The target is a type II toxin-antitoxin system PemK/MazF family toxin from Chromatiaceae.

Target sequence: MFTGRPLPPLPPVVTEANWAAGFVHNCRQSLLLFGSNRSIPVPRRPVVEVRADGVRIVVLPCTSKTQSINLEFFELTPERIHWTRADAPRSYAFYRYETVPANALIGKKIGTMTHPARIDLMNWLKERY

Starting minibinder sequence: MEGMTGEELYDKAYELLIEALQKGKLTEEEVKEIFKKLDSSKEITPELVEILKEVIKILEKKQ

Backbone model:
Amino acid sequence: MFTGRPLPPLPPVVTEANWAAGFVHNCRQSLLLFGSNRSIPVPRRPVVEVRADGVRIVVLPCTSKTQSINLEFFELTPERIHWTRADAPRSYAFYRYETVPANALIGKKIGTMTHPARIDLMNWLKERY
Amino acid sequence: MEGMTGEELYDKAYELLIEALQKGKLTEEEVKEIFKKLDSSKEITPELVEILKEVIKILEKKQ
């Protein structure tokens, strides 16, 4: 459980950038802390990709569970993201980044953020660290 | 790459990079070189546009 865990600093590839890469892939749940203690396990979870950092990717794990007013989540509204599927799920990216190997990302992208949203995400993220 | 904006070039380069990394097609040295090129500017400038085109060519050979 990550409650109470200190926030590690953002990697330099993130702090030195003005905008997130803004792609979304499904990611193997087994490589993510967020969602790892669900009573009903899921095999994969969408992640927003902030930046690649060597052979690893800095990601924000997502949930479809509606977040009440919650400063820990960035909402992926239809104005912020173009999903590759026609059924646009509600999705929220968690501010505690994780790093995963690229082969944890499953298949092709499932969403692409608009460029204004990539800038907004990066500013929002940096405000939390 | 004819007619692509700098933003479209970035997206293509990133998508190819992720695909290459997913498939284990890059050495550590190649990854470091590509990141150095991609991180050369904080904005999409004409110089970065030319670098993105170069990166895309490199990554397409890894397909």

All structures and outcomes here are computed, so each comparison reflects a prediction and not an assay.

Trial 1 introduces E15V and L17F. Binder E15 lies against target F23 and forms a salt bridge with K109, while binder L17 only grazes target A52. Binding-wise, the variant is predicted to be impaired. V15 touches F23 and K109, F17 meets A52, and binder I18 loses target I57. Valine cannot complement the lysine's charge, which may contribute, as may the shift at I18.

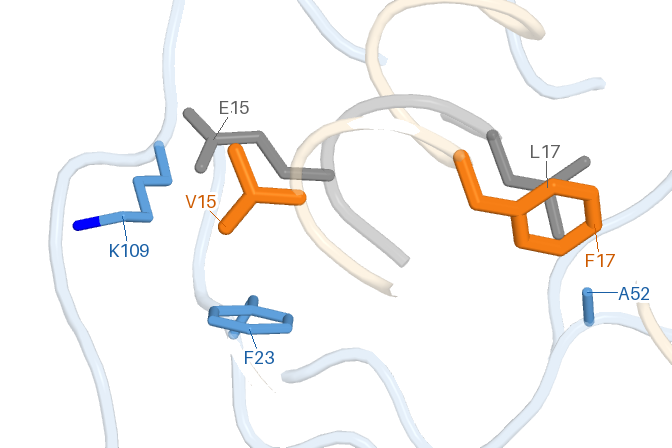
E15V and L17F near target F23, A52 and K109, with old side chains gray, new ones orange and target residues blue. These views use one predicted model apiece and draw its polar contacts as dashes; the text follows the consensus of the predictions, so the two can differ.

Trial 2 applies D11V and D39I to the unchanged parent sequence. Binder D11 contacts target F23 and pairs with R118, whereas D39 has no steady partner. The computed binding call is a large loss. The variant cannot be placed reliably on the target. Removing the carboxylate opposite R118 is a plausible cause, although D11V is not tested alone.

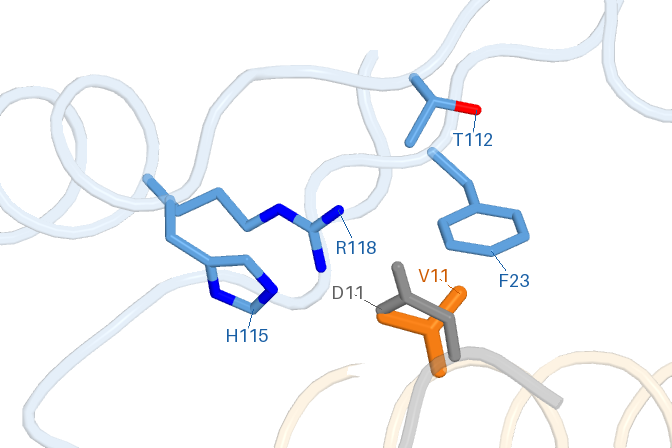
D11V overlaid on the earlier design's pose, with target F23, H115 and R118.

Trial 3 combines Y14S and E15L. Binder Y14 rests on target A21 and F23 and hydrogen-bonds to E49, and E15 engages F23 and K109. Predicted affinity goes down sharply. No dependable binding mode emerges, perhaps because serine is too small to cover the surface under the ring and leucine offers K109 no charge.

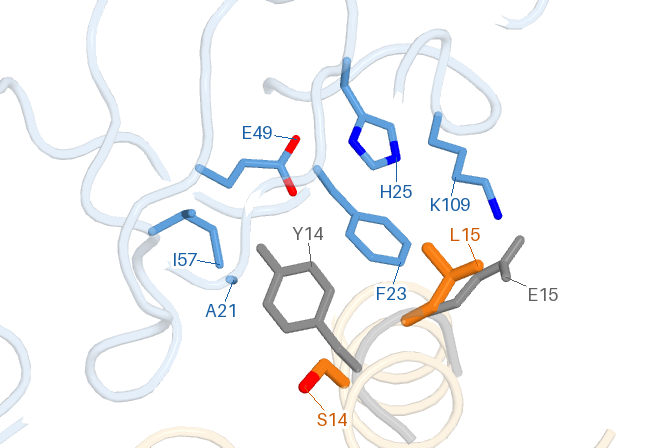
Y14S and E15L overlaid on the earlier design's pose, with target A21, F23, E49 and K109.

Trial 4 tests E7N and Q22T. Binder E7 leans on target H115, and Q22 hydrogen-bonds to the backbone of target L105 and G107. Modelled binding is weaker than that of the parent sequence. N7 keeps H115, while T22 bonds to the backbone of A102 instead. Threonine probably lacks the reach for the original loop partners, but the cost could also lie in the charge removed at position 7.

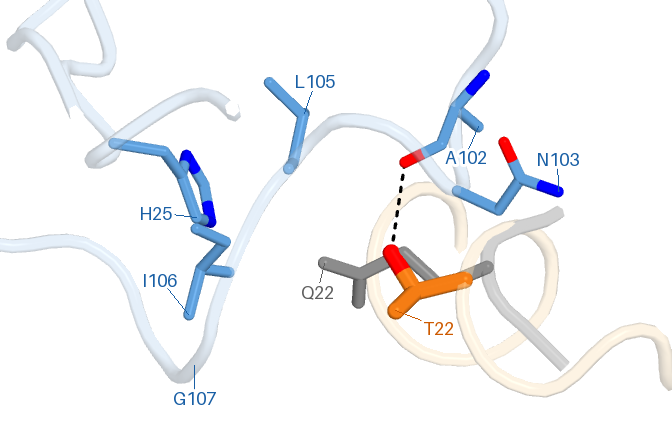
Q22T with target A102, L105 and G107.

Trial 5 places K42L and I44W in a binder loop, where K42 touches target N18 and I44 brushes target W19. Binding-wise, the variant is predicted to be severely impaired. Its position on the target is uncertain. These light contacts do not explain so large an effect, though the loop may poorly accommodate a bulky indole.

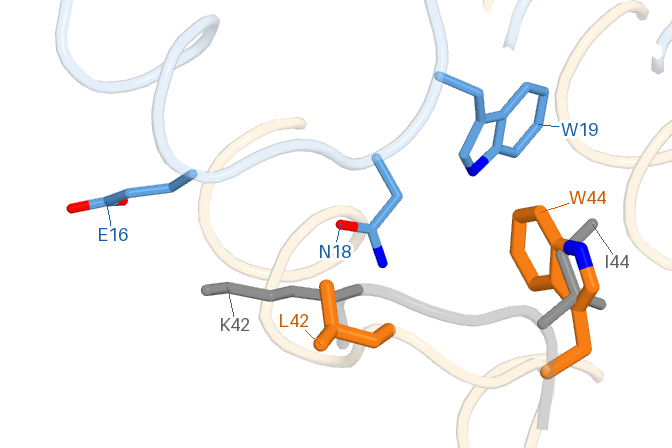
K42L and I44W overlaid on the earlier design's pose, with target E16, N18 and W19.

Trial 6 makes Y14L and F35L. Binder Y14 covers target A21 and F23 and bonds to E49, while F35, in the second helix, sits against target A52. The computed binding call is a heavy loss. No reliable complex forms in the model. Leucine keeps both sites hydrophobic, which suggests that hydrophobicity alone is insufficient and that a flat ring may matter at position 14.

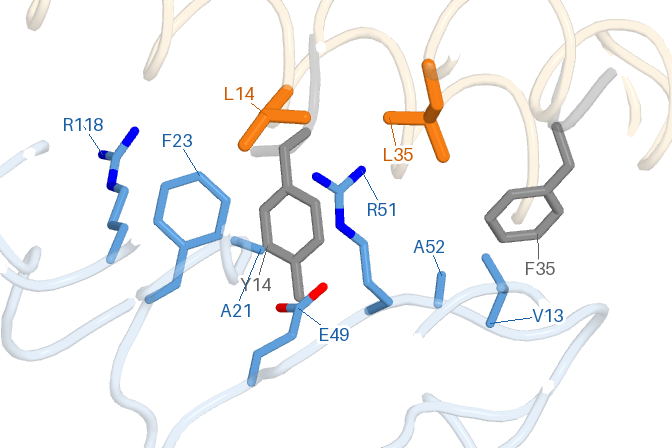
Y14L and F35L with target A21, F23, E49 and A52.

Trial 7 pairs Y10L with Q22L. Binder Y10 lies on target W19 and hydrogen-bonds to R51, and Q22 bonds to the L105 and G107 backbone. Predicted affinity falls steeply. The docking is unresolved. Leucine offers neither an aromatic face to W19 nor a polar group to the backbone, and either deficit could be responsible.

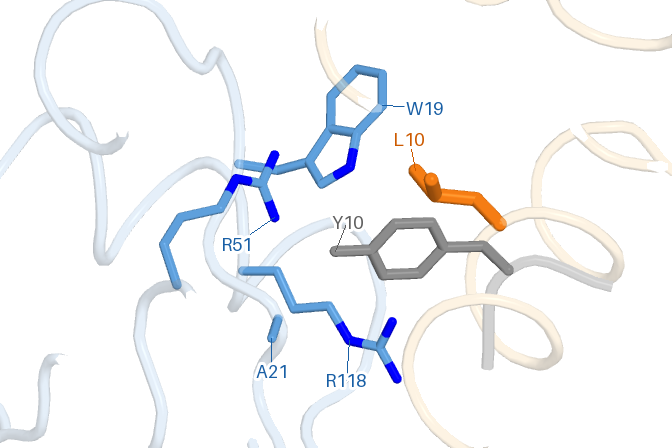
Y10L with target W19, A21 and R51.

Trial 8 introduces E7A and L21K. Binder E7 touches target H115, and L21 makes a nonpolar contact with target V55. Modelled binding is much weaker than that of the parent sequence. The variant finds no well-defined orientation. A charge beside V55 may be costly to shield from water, and alanine may fall short of H115.

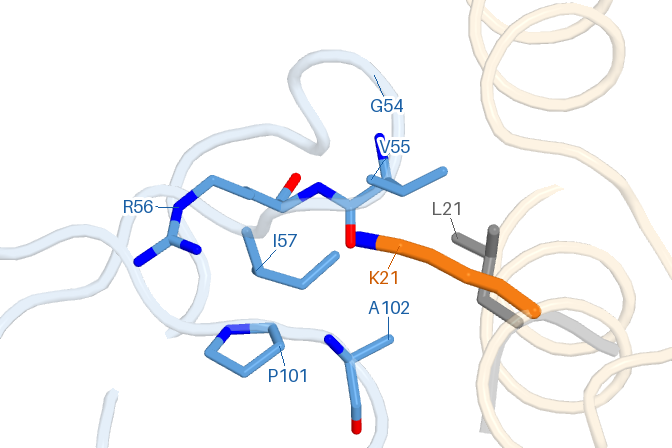
L21K overlaid on the earlier design's pose, with target V55, I57 and A102.

Trial 9 alters the second helix with V31I and F35Q. Binder V31 rests against target G54, and F35 against A52. Binding-wise, the variant is predicted to be greatly improved. I31 retains G54, while Q35 hydrogen-bonds to the backbone of A52 and G54 and lies against D53. Elsewhere, binder E15 settles against K109 and L21 leaves V55. A neutral amide seems to suit this turn of the target by satisfying backbone groups that phenylalanine cannot, although the larger I31 may share the credit. Both mutations enter the parent sequence.

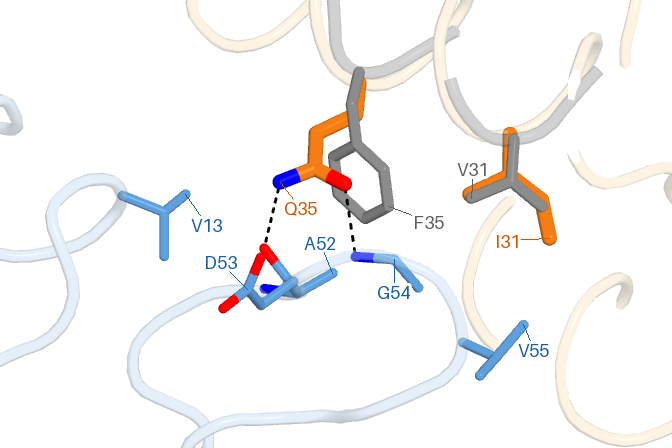
V31I and F35Q with target A52, D53 and G54.

Trial 10 applies Y14M and L48F to this new parent sequence. Binder Y14 contacts target A21, F23 and E49, and L48, in the third helix, skims target W19. The computed binding call is a large loss. M14 keeps A21 and F23 but not E49, and F48 meets W19. Binder Q22 and Q35 gain contact with L105 and A52, respectively, but D11 slips off F23, L21 off A102 and Q35 off D53. These scattered changes suggest that the binder sits differently with a flexible chain at 14 and more bulk at 48.

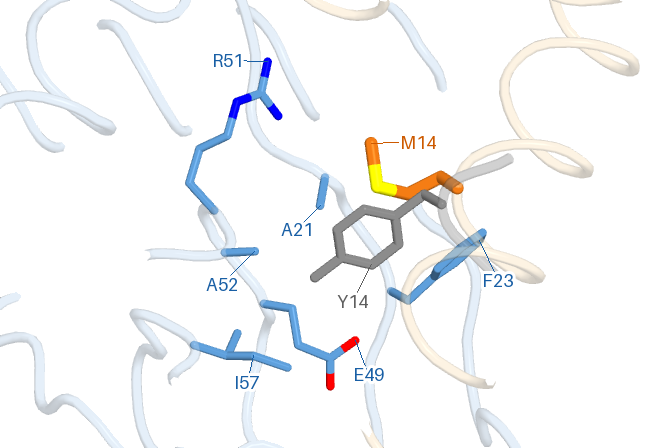
Y14M with target A21, F23 and E49.

Trial 11 combines Q22G and Q35D. Binder Q22 bonds to the backbone of target L105 and G107, and Q35 to that of A52 and G54 while touching D53. Predicted affinity goes down sharply. The binder has no trustworthy placement. Glycine removes the side chain and may loosen the helix, while aspartate cannot donate hydrogen bonds and may be repelled by target D53.

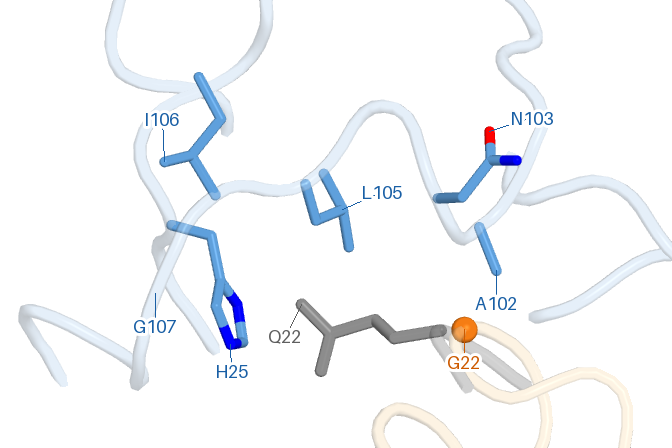
Q22G with target A102, L105 and G107.

Trial 12 tests E15F and E19D. Binder E15 touches target F23 and forms a salt bridge with K109, and E19 forms one with target K108. Modelled binding is weaker than that of the parent sequence. F15 keeps only F23 and the shorter D19 has no stable partner, although binder Y10 regains a hydrogen bond to R51. Disengaging from both lysines is the likely cost.

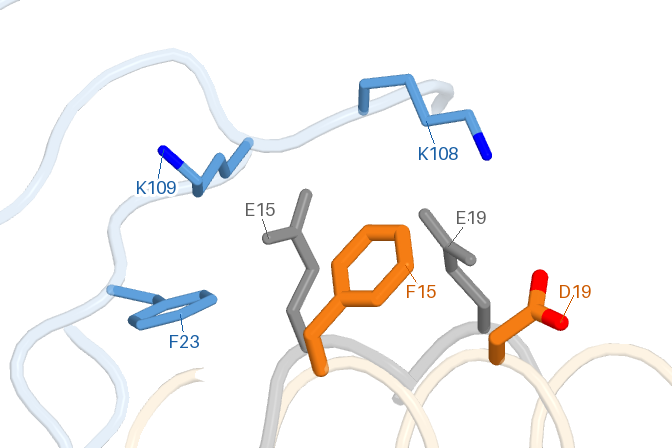
E15F and E19D with target F23, K108 and K109.

Trial 13 makes Y14M and E15I. Binder Y14 contacts target A21, F23 and E49, and E15 contacts F23 and K109. Binding-wise, the variant is predicted to be impaired. M14 retains A21 and F23, and I15 touches F23 and K109 without pairing charges. New contacts from binder Y10, I18 and Q22 to R51, E49 and L105 apparently fail to compensate, as D11, L21 and Q35 again leave F23, A102 and D53. The recurrence hints that methionine at 14 shifts the binder.

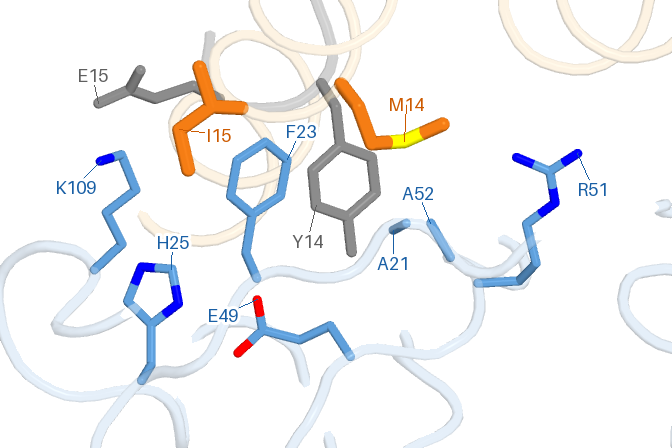
Y14M and E15I with target A21, F23, E49 and K109.

Trial 14 introduces I18Y and Q22R. Binder I18 sits on target I57, and Q22 bonds to the L105 and G107 backbone. The computed binding call is a substantial loss. Y18 reaches E49 as well as I57, and R22 keeps the backbone bonds while touching A102 and L105. Binder Y10, I31 and K42 also gain contacts, but Y14 loses its bond to E49, L21 leaves A102 and Q35 leaves D53. The larger side chains may force their neighbors into a poorer fit, though the contacts alone do not explain the size of the drop.

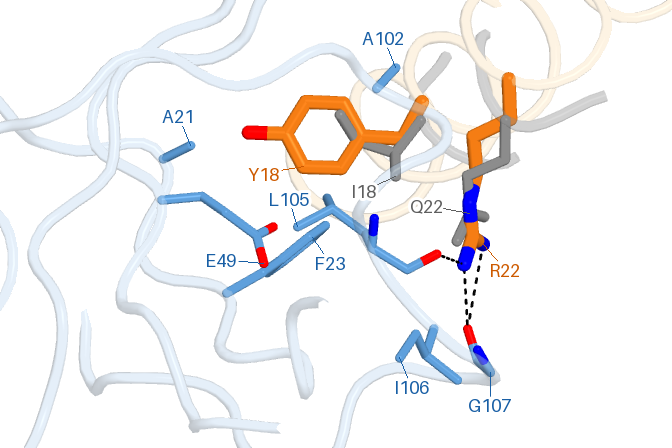
I18Y and Q22R with target E49, A102, L105 and G107.

Trial 15 pairs E7Y with Y14M. Binder E7 touches target H115, and Y14 contacts A21, F23 and E49. Predicted affinity goes down. Y7 keeps H115, and M14 keeps A21 and F23. Binder Y10 and D11 gain hydrogen bonds to R51 and H115, and I18 reaches F23, but the E15–K109 salt bridge and the L21–A102 and Q35–D53 contacts disappear. Methionine at 14 thus accompanies a decline with each partner mutation, which points to the missing ring.

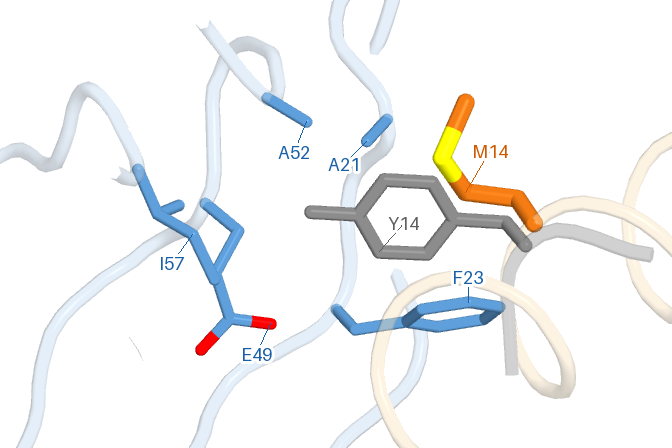
Y14M with target A21, F23 and E49.

Trial 16 tests Y10F and Y14F. In the parent sequence, Y10 lies on target W19, and Y14 covers A21 and F23 and hydrogen-bonds to E49. Modelled binding is stronger than that of the parent sequence. F10 spans W19 and A21, F14 contacts A21, F23 and E49, and binder I18 gains L105, although E15 loses its salt bridge. The hydroxyls appear dispensable, and the rings may sit more snugly on this largely nonpolar surface without them. Both mutations are carried forward.

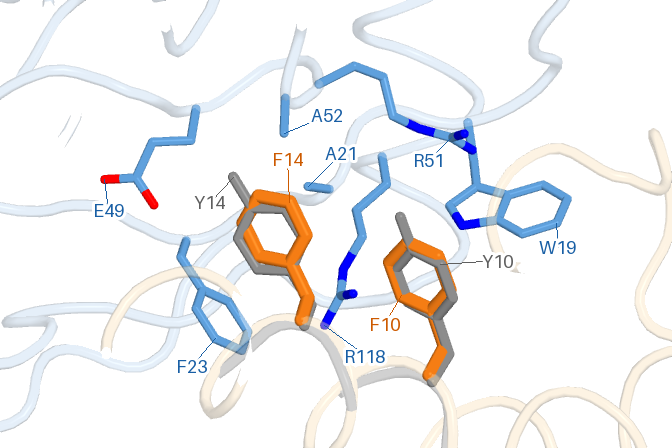
Y10F and Y14F with target W19, A21, F23 and E49.

Trial 17 applies F10W and Q22S. Binder F10 contacts target W19 and A21, and Q22 bonds to the L105 and G107 backbone. Binding-wise, the variant is predicted to be essentially unchanged. W10 adds R51, while S22 gives up the backbone bonds and touches A102. Binder F14 also reaches R51 and E15 recovers its salt bridge, but L21 leaves A102. Gains around the larger ring may offset losses at 22, or both mutations may be nearly neutral. Neither is retained.

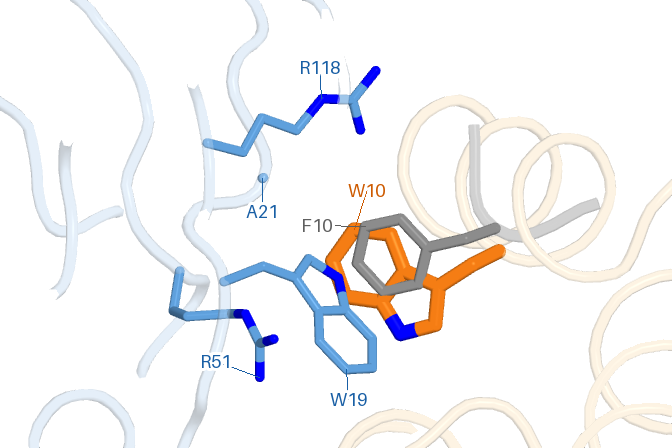
F10W with target W19, A21 and R51.

The best design is that of trial 16, carrying Y10F, Y14F, V31I and F35Q. Its interface is modelled with confidence, and its predicted binding is far stronger than that of the starting design.

Final sequence: MEGMTGEELFDKAFELLIEALQKGKLTEEEIKEIQKKLDSSKEITPELVEILKEVIKILEKKQ

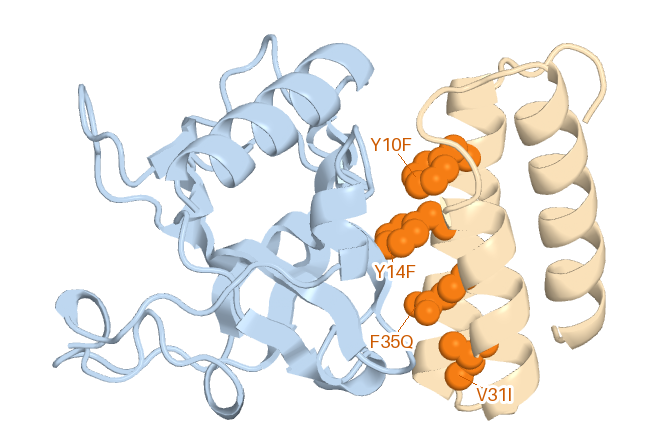
The final complex, with the target pale blue, the binder pale orange and side chains that differ from the start as orange spheres.

Because mutations are always paired, preferences at single positions remain inferences. The predictions favor aromatic rings at binder positions 10 and 14 over target W19, A21 and F23, with phenylalanine at both and tryptophan apparently tolerated at 10. They favor glutamine at 35 for the backbone around target G54, together with isoleucine at 31. Aliphatic I18 and L21 cover target I57, L105 and A102, while binder I44 and L48 flank W19.

Around this core, the predictions favor keeping acidic binder residues: E7 by target H115, D11 by R118, E15 by K109 and D39, which pairs with R51 in the final model. Q22 reaches the L105 and G107 backbone, although serine can stand in alongside W10. They disfavor variants with nonaromatic residues at 10 or 14, hydrophobic replacements at 11 or 15, lysine at 21, aspartate at 35, or added bulk at 18, 44 or 48.